The target is a CheW-like domain-containing protein from Pseudomonadota.

Target sequence: MAQASPATRELKCLVLPMSGRALIVPNVAVAEIVTQQDVTQQSNAPDWLLGTGTWRGLEIPLIAFDRLCGERDAAPERTGRFVVMYGLEGEGAPPFYGVRIDALPRTETVDPQKLRPAEGSPHDSPLVAARASVGDRECLVPAFGRLGHELTRHIGRRA

Starting nanobody, numbered sequentially like the target: QVQLQESGGGLVQPGGSLRLSCAASGSISGFFEMGWYRQPPGKQREWVATILLFGMTVYADSVKGRFAISRDNAKNTVYLQMNDLKPEDTAVYYCNAVEFFRNSWGQGTQVTVSS

Co-folded model of the target and the binder:
Amino acid sequence: MAQASPATRELKCLVLPMSGRALIVPNVAVAEIVTQQDVTQQSNAPDWLLGTGTWRGLEIPLIAFDRLCGERDAAPERTGRFVVMYGLEGEGAPPFYGVRIDALPRTETVDPQKLRPAEGSPHDSPLVAARASVGDRECLVPAFGRLGHELTRHIGRRA
Amino acid sequence: QVQLQESGGGLVQPGGSLRLSCAASGSISGFFEMGWYRQPPGKQREWVATILLFGMTVYADSVKGRFAISRDNAKNTVYLQMNDLKPEDTAVYYCNAVEFFRNSWGQGTQVTVSS
Repeated sequence: MAQASPATRELKCLVLPMSGRALIVPNVAVAEIVTQQDVTQQSNAPDWLLGTGTWRGLEIPLIAFDRLCGERDAAPERTGRFVVMYGLEGEGAPPFYGVRIDALPRTETVDPQKLRPAEGSPHDSPLVAARASVGDRECLVPAFGRLGHELTRHIGRRA
Repeated sequence: QVQLQESGGGLVQPGGSLRLSCAASGSISGFFEMGWYRQPPGKQREWVATILLFGMTVYADSVKGRFAISRDNAKNTVYLQMNDLKPEDTAVYYCNAVEFFRNSWGQGTQVTVSS
């Protein structure tokens, strides 16, 4: 039995500041905010896949979502501030991954009626599902399924 | 949690066409992503196509130009039009939906391309 719920109209989210843009993700998708996370770089990875890091005894991928959106603003970093996300369930998908941030996240609510299409940029559109205005800031909603697929492609299951 | 049911699979000759449908148990107007995956015999499931909330489409290289994904929010249905089918397109095809964070899968429909 499907039910109408006010919870789907107002979502408690975190705004993740990045270079040039901000992400907005639901609170329930966030495992931890890590202010100092070491990055082990990978030489054959796309620019947005910074590498891996050890988090709570697990090896997790670390990404720069702003680079996925076409921002090319920083040299690779060996340490940084990350939000550790729960991965989407799926065969071969990493159970956790980190998203680089450049300032501490803020809690916000999202009105689904304010969602807008992604801009026409190829770099933004396939991995951005929507945009949301939050206060005076435009935030990007990730395409979590597409992101999980891209992570699986480049990290894969350990065979 | 939404339920997904694929249909439209079957046996077709090389060069032929099929149209797959994925009917959802509820409204799909809020689904951020919907897509199709396939599992060829003896191989891992692979991505085929995605349609995003506002209609942007993305395709795997192996099907680009031959397959077209579309969505009909009024019918709560996603389609995969498959043209110029090849034997390597033989697989079980699965529908997938992502509601912001939550991932749902259908049961699959068999497509067999054989002469």

All structures and binding effects here come from computation, not experiment.

The first mutant puts tryptophan in place of the binder's Leu53, methionine in place of Val58 and tyrosine in place of Phe101. On the target, Leu53 grazes Leu115, Ala129 and Ala130, Val58 rests on Pro126, and Phe101 meets Pro26, Ala29, Tyr86 and Leu88. The mutant ranks far worse than the start, which remains the working design. No reliable pose emerges, though the added hydroxyl at 101 may suit its largely nonpolar surroundings poorly.

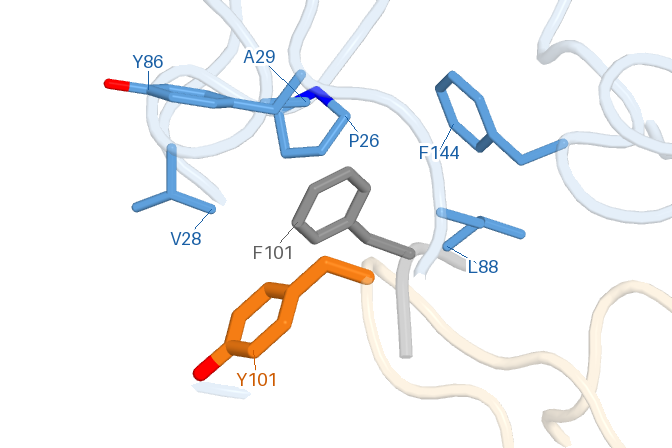
Tyrosine (orange) in place of Phe101 (gray), laid onto the earlier pose, with target residues (blue) including Tyr86 and Leu88. Here and below, any dashes link polar atoms that lie close in one sampled model; a bond that most other predictions lack is treated as absent in the text.

Next come tryptophan in place of Phe54, leucine in place of Val98 and methionine in place of Phe100. Phe54 lies along target Leu115, Arg116 and Pro117, Val98 touches target Leu88, and Phe100 fills a hydrophobic target patch including Leu11, Val141 and Phe144. The predicted effect is negative. The binder's placement is uncertain, so contacts cannot explain the loss.

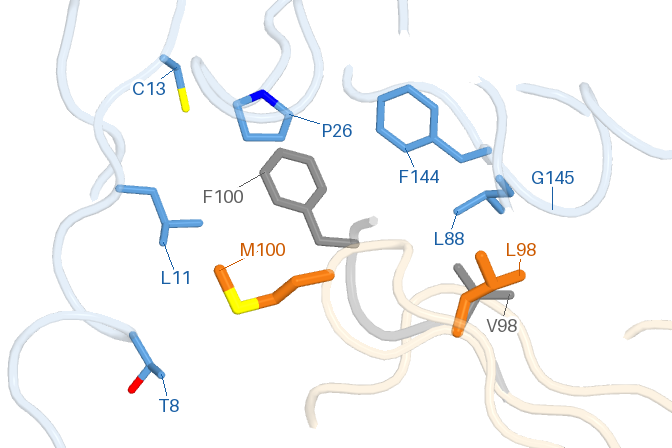
Methionine at 100 and leucine at 98, laid onto the earlier pose near target Leu11, Leu88 and Phe144.

Tyrosines in place of Phe32 and Leu52 accompany alanine in place of Phe101. On the target, Phe32 touches Leu115, Ala129 and Val141, Leu52 touches Pro126, and Phe101 covers the Tyr86 patch. The modelled interaction gets weaker. There is no dependable pose, but alanine plausibly leaves that patch underfilled.

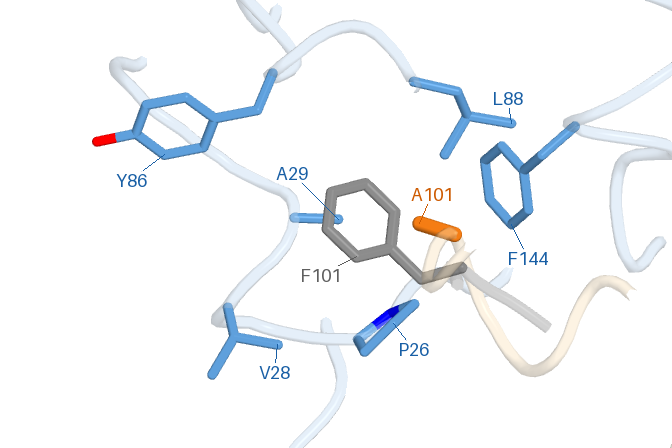
Alanine in place of Phe101, with target Ala29, Tyr86 and Leu88.

Binder Thr50 lies against target Arg146. Glutamate takes its place, with isoleucine in place of Phe54, beside target Pro117, and aspartate in place of Phe100, in the hydrophobic patch. This is computed to be strongly unfavorable. The pose is unresolved; the cost of burying a charge at 100 is a likely contributor.

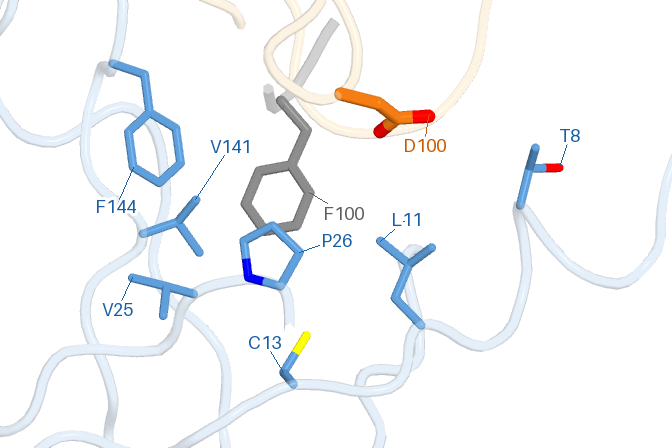
Aspartate in place of Phe100, laid onto the earlier pose near target Leu11, Val141 and Phe144.

Now consider leucine in place of Phe32, which touches target Leu115, Ala129 and Val141, and serine in place of Met56, which touches target Ser125 and Pro126. The modelled interaction gets stronger, and both substitutions enter the working design. Leu32 keeps Ala129 and Val141, Ser56 has no stable contact, and Phe100 loses target Val25. These contact losses do not explain the gain.

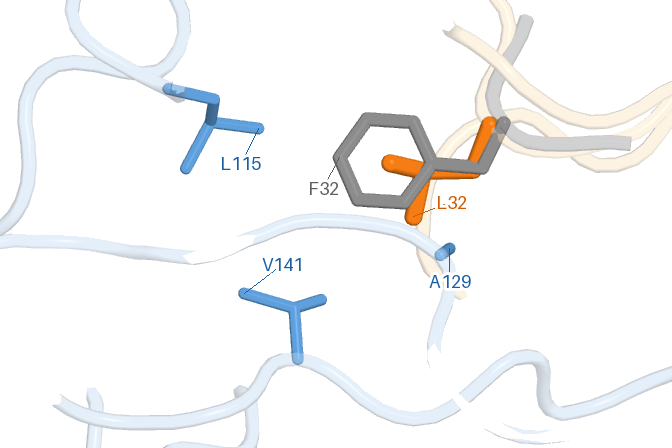
Leucine in place of Phe32, with target Leu115, Ala129 and Val141.

Binder Glu33 hydrogen-bonds to the target backbone at Phe144, Gly145 and Arg146, while Phe101 now touches target Ala29, Tyr86, Leu88 and Phe144. With glycine in place of Glu33 and proline in place of Phe101, the design ranks far worse. It cannot be placed reliably. Glutamate probably caps exposed backbone NH groups at the start of a target helix, which glycine cannot do, and proline may distort CDR3.

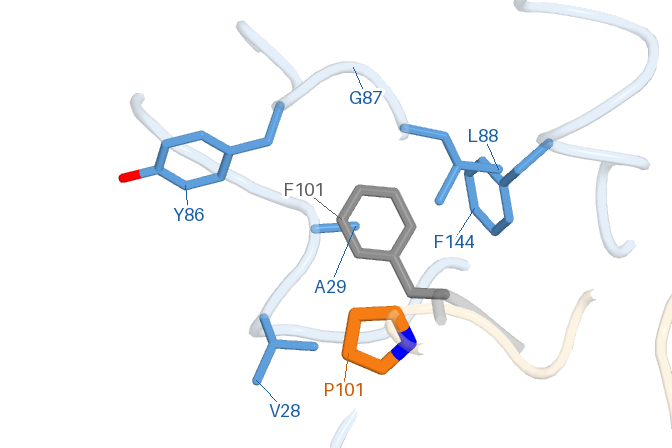
Proline in place of Phe101, laid onto the earlier pose near target Tyr86, Leu88 and Phe144.

Another mutant has leucine in place of Phe54, valine in place of Glu99 and isoleucine in place of Phe101. Phe54 touches target Leu115 to Pro117 and Ala130, Glu99 has no regular partner, and Phe101 covers the Tyr86 patch. The predicted effect is positive, and all three are kept. In a shifted pose, Leu54 retains Leu115 to Pro117, and Val99 still lacks a partner. Ile101 lies along target Tyr86, Gly87 and Glu89, with a backbone-to-backbone hydrogen bond to Glu89. Binder Tyr37 and Asn96 reach target His149, the latter through a hydrogen bond. The new seating may explain the gain, but no single substitution can be credited.

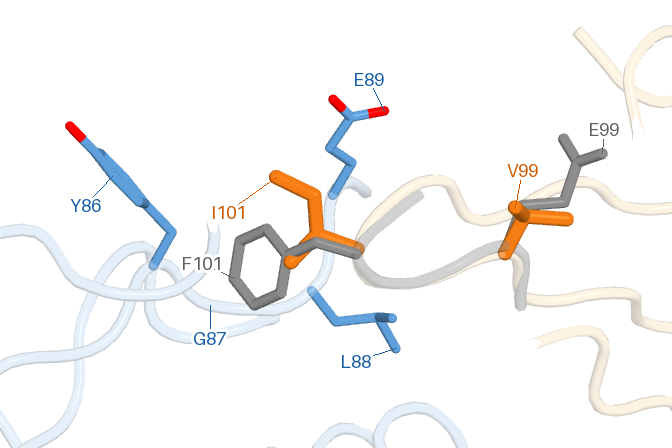
Isoleucine at 101 and valine at 99, with target Tyr86 to Glu89 and the old binder laid onto the new pose.

Isoleucine in place of Val98 adds one carbon to a side chain touching target Leu88 and Gly145. This mutant is inferior by the score. Ile98 only grazes those residues and target Phe144, the pose shifts, and Asn96 loses its bond to target His149. The site seems to have little spare room.

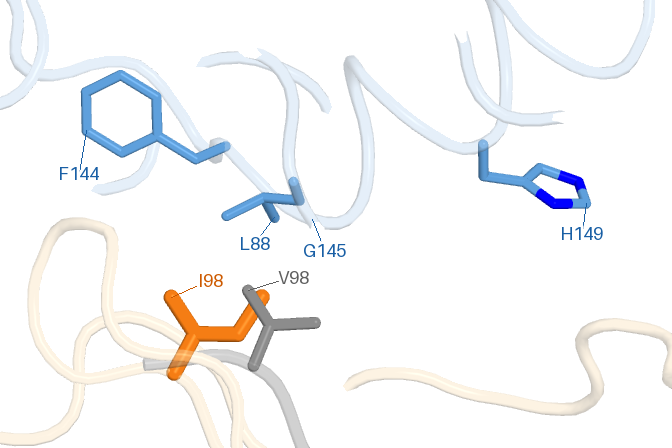
Isoleucine in place of Val98, with target Leu88, Phe144, Gly145 and His149.

Take lysine in place of Thr50, beside target Arg146, with phenylalanine in place of Ile101, which is bonded to target Glu89. The modelled interaction gets much weaker. No trustworthy pose results, though repulsion between lysine and arginine is plausible.

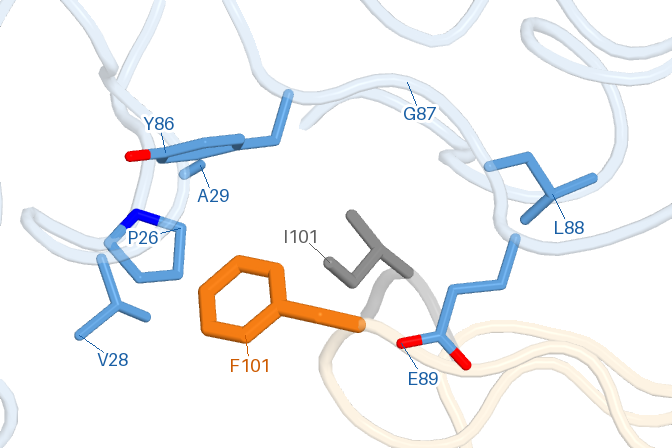
Phenylalanine in place of Ile101, laid onto the earlier pose near target Tyr86 to Glu89.

Leucine in place of Ile28 comes with serine in place of Val58 and methionine in place of Phe100. Ile28 has no stable contact, Val58 rests on target Pro126, and Phe100 now meets target Val28, Ala29 and Phe144. The predicted effect is strongly negative. The pose is uncertain, as it was with Met100 before, suggesting that a flexible chain replaces this ring poorly.

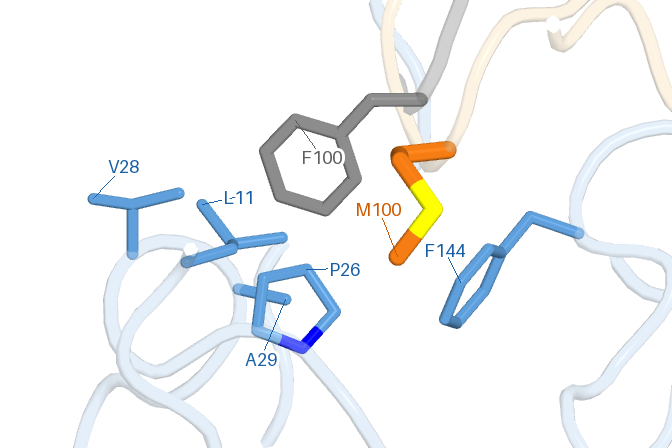
Methionine in place of Phe100, with target Val28, Ala29 and Phe144.

The next mutant has phenylalanine in place of Leu54, alanine in place of Val98 and histidine in place of Asn103. On the target, Leu54 touches Leu115 to Pro117, Val98 touches Leu88 and Gly145, and Asn103 meets Leu88 and bonds to the Glu89 backbone. It ranks far worse. The pose shifts and Phe54 adds target His123 and Ala130, but Ala98 loses contact and His103 touches Glu89 without the bond. The CDR3 losses probably outweigh the extra packing.

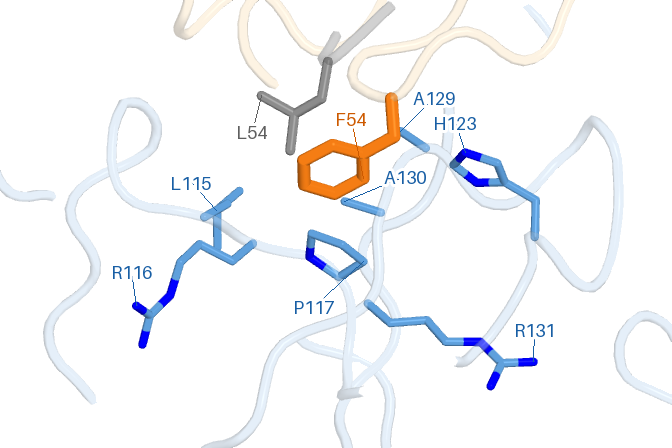
Phenylalanine in place of Leu54, with target Leu115 to Pro117, His123 and Ala130.

Phenylalanine in place of Leu54 also appears with tyrosines in place of Thr50 and Asn103, whose target partners include Arg146 and Glu89 respectively. The combination is computed to be highly unfavorable. With no clear pose, crowding by three larger side chains is only a guess.

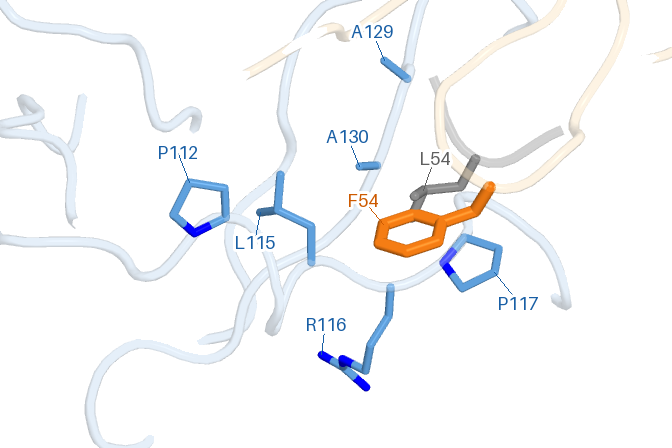
Phenylalanine in place of Leu54, with target Leu115 to Pro117, Ala129 and Ala130.

Lysine in place of Thr57 alters a CDR2 position without a consistent target contact. The mutant is superior by the score and becomes the working design. Lys57 has no consistent contact either, so the interface offers no explanation.

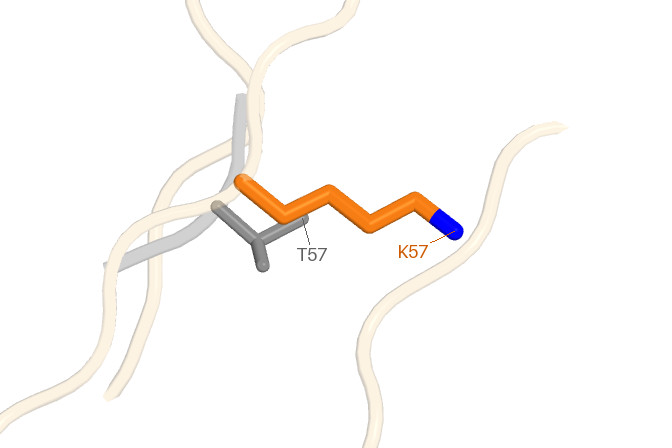
Lysine in place of Thr57, with no target residue close enough to draw.

Glycine in place of Leu54, threonine in place of Val58 and phenylalanine in place of Ile101 change residues touching target Leu115 to Pro117, Pro126 and the Glu89 loop, respectively. The modelled interaction gets much weaker. In the shifted pose, Thr58 gains a hydrogen bond to target Arg146, but Gly54 only brushes Pro117, and Phe101 returns to its former patch without the Glu89 bond. Those losses likely dominate.

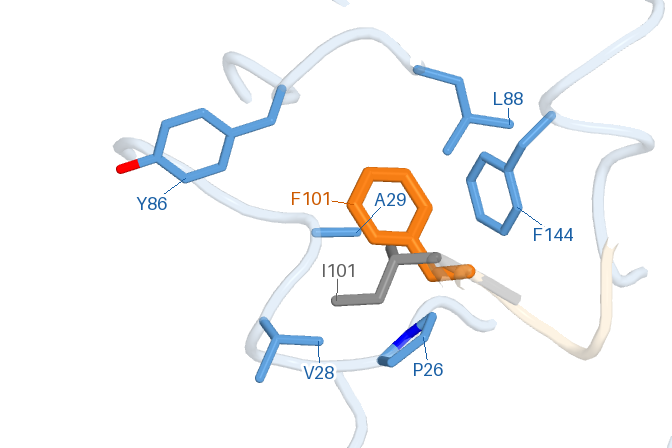
Phenylalanine in place of Ile101, with target Ala29, Tyr86, Leu88 and Phe144 and the old binder laid onto the new pose.

The binder's Gly26, in CDR1, makes no regular target contact. With lysine in its place, the design ranks far worse. Lys26 finds no partner either. Binder Arg102 gains a salt bridge to target Glu89, while Asn96 loses target His149. Glycine may permit a backbone shape that lysine disturbs.

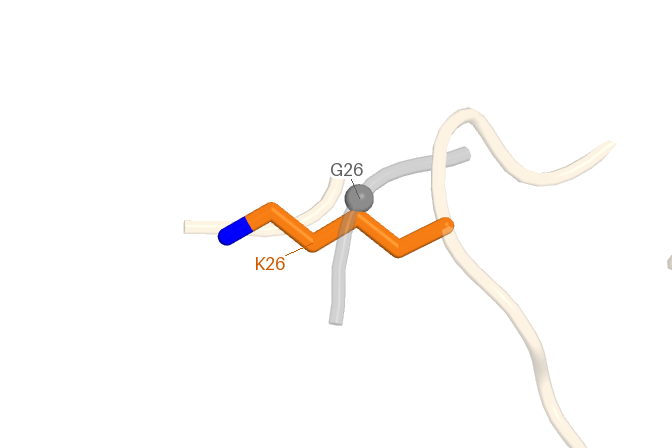
Lysine in place of Gly26, with the old binder laid onto the new pose and no target residue nearby.

Tryptophan in place of Phe31, proline in place of Thr50 and glycine in place of Phe100 alter contacts with target Leu11, Arg146 and the Phe144 patch, respectively. The predicted effect is strongly negative. No pose is dependable; losing the ring at 100 and straining the backbone at 50 could both matter.

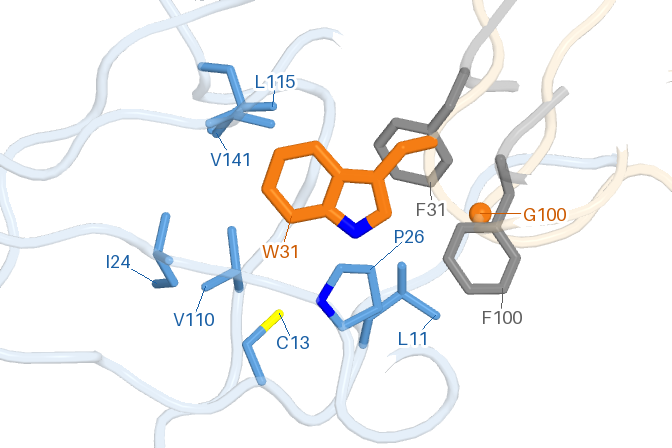
Tryptophan at 31 and glycine at 100, with target Leu11, Cys13, Pro26 and Val141.

Lysine in place of Leu53, which grazes target Leu115, Ala129 and Ala130, joins leucine in place of Ile101 and serine in place of Asn103, both bonded to the target's Glu89 backbone. The mutant is far inferior by the score. The pose shifts, Lys53 makes only glancing contacts, Leu101 moves to target Ala29 and Leu88, and Ser103 just reaches Glu89. Losing the hydrogen bonds there is a likely cause.

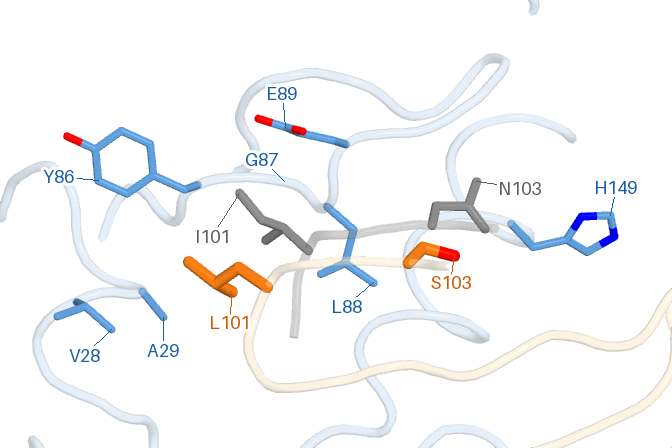
Leucine at 101 and serine at 103, with target Ala29, Leu88 and Glu89.

Lysine in place of Gly26 is now paired with isoleucine in place of Met34, another CDR1 residue without stable target contact. The pair ranks far worse. Neither new residue engages the target, the pose shifts, and Asn96 again loses its bond to target His149, consistent with an indirect role for the glycine.

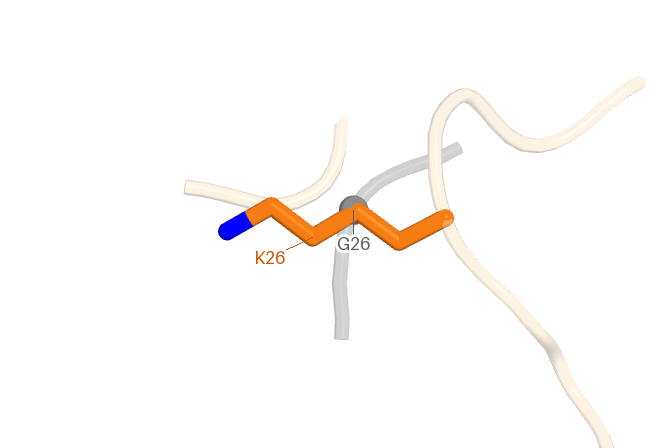
Lysine in place of Gly26, with the old binder laid onto the new pose and no target residue in range.

The best design carries Leu32, Leu54, Ser56, Lys57, Val99 and Ile101. It ranks far better than the start, and its interface is predicted with confidence.

Final sequence: QVQLQESGGGLVQPGGSLRLSCAASGSISGFLEMGWYRQPPGKQREWVATILLLGSKVYADSVKGRFAISRDNAKNTVYLQMNDLKPEDTAVYYCNAVVFIRNSWGQGTQVTVSS

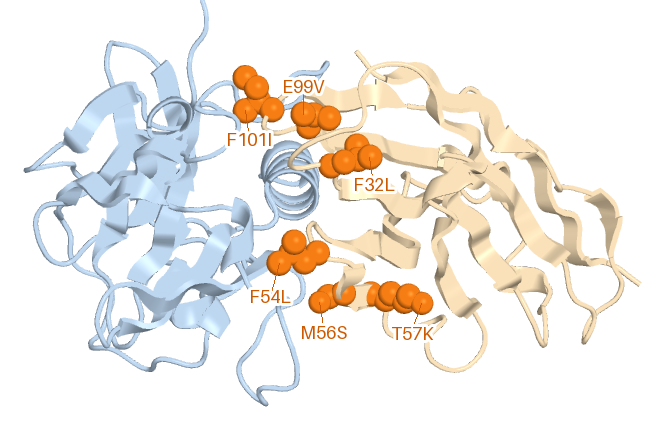
The final complex, with the target pale blue, the binder pale orange and side chains that differ from the start as orange spheres.

The predictions favor a binder that combines closely fitted hydrophobic side chains with hydrogen bonds to the target's backbone. In CDR3, that means phenylalanine at 100 against target Val28, Ala29 and Phe144, a compact valine at 98 against target Leu88 and Gly145, and Ile101 and Asn103 bonded to target Glu89. At the target helix, binder Glu33 bonds to the backbone of Gly145 and Arg146, while binder Tyr37 and Asn96 bond to Arg146 and His149, respectively. CDR2 does best with modest side chains: threonine at 50 beside target Arg146, leucine at 54 along target Leu115 to Pro117, valine at 58 on target Pro126, and serine at 56, which in the final model bonds to the backbone of target Ala118. Lysine at 57 is favored for no evident reason.

The predictions argue most directly against lysine at binder position 26 and isoleucine at 98, each tested alone. With less certainty, because the substitutions came in groups, they also discourage removing the ring at 100, putting charge, bulk or proline at 50, and giving up the hydrogen bonds made by 33, 101 and 103.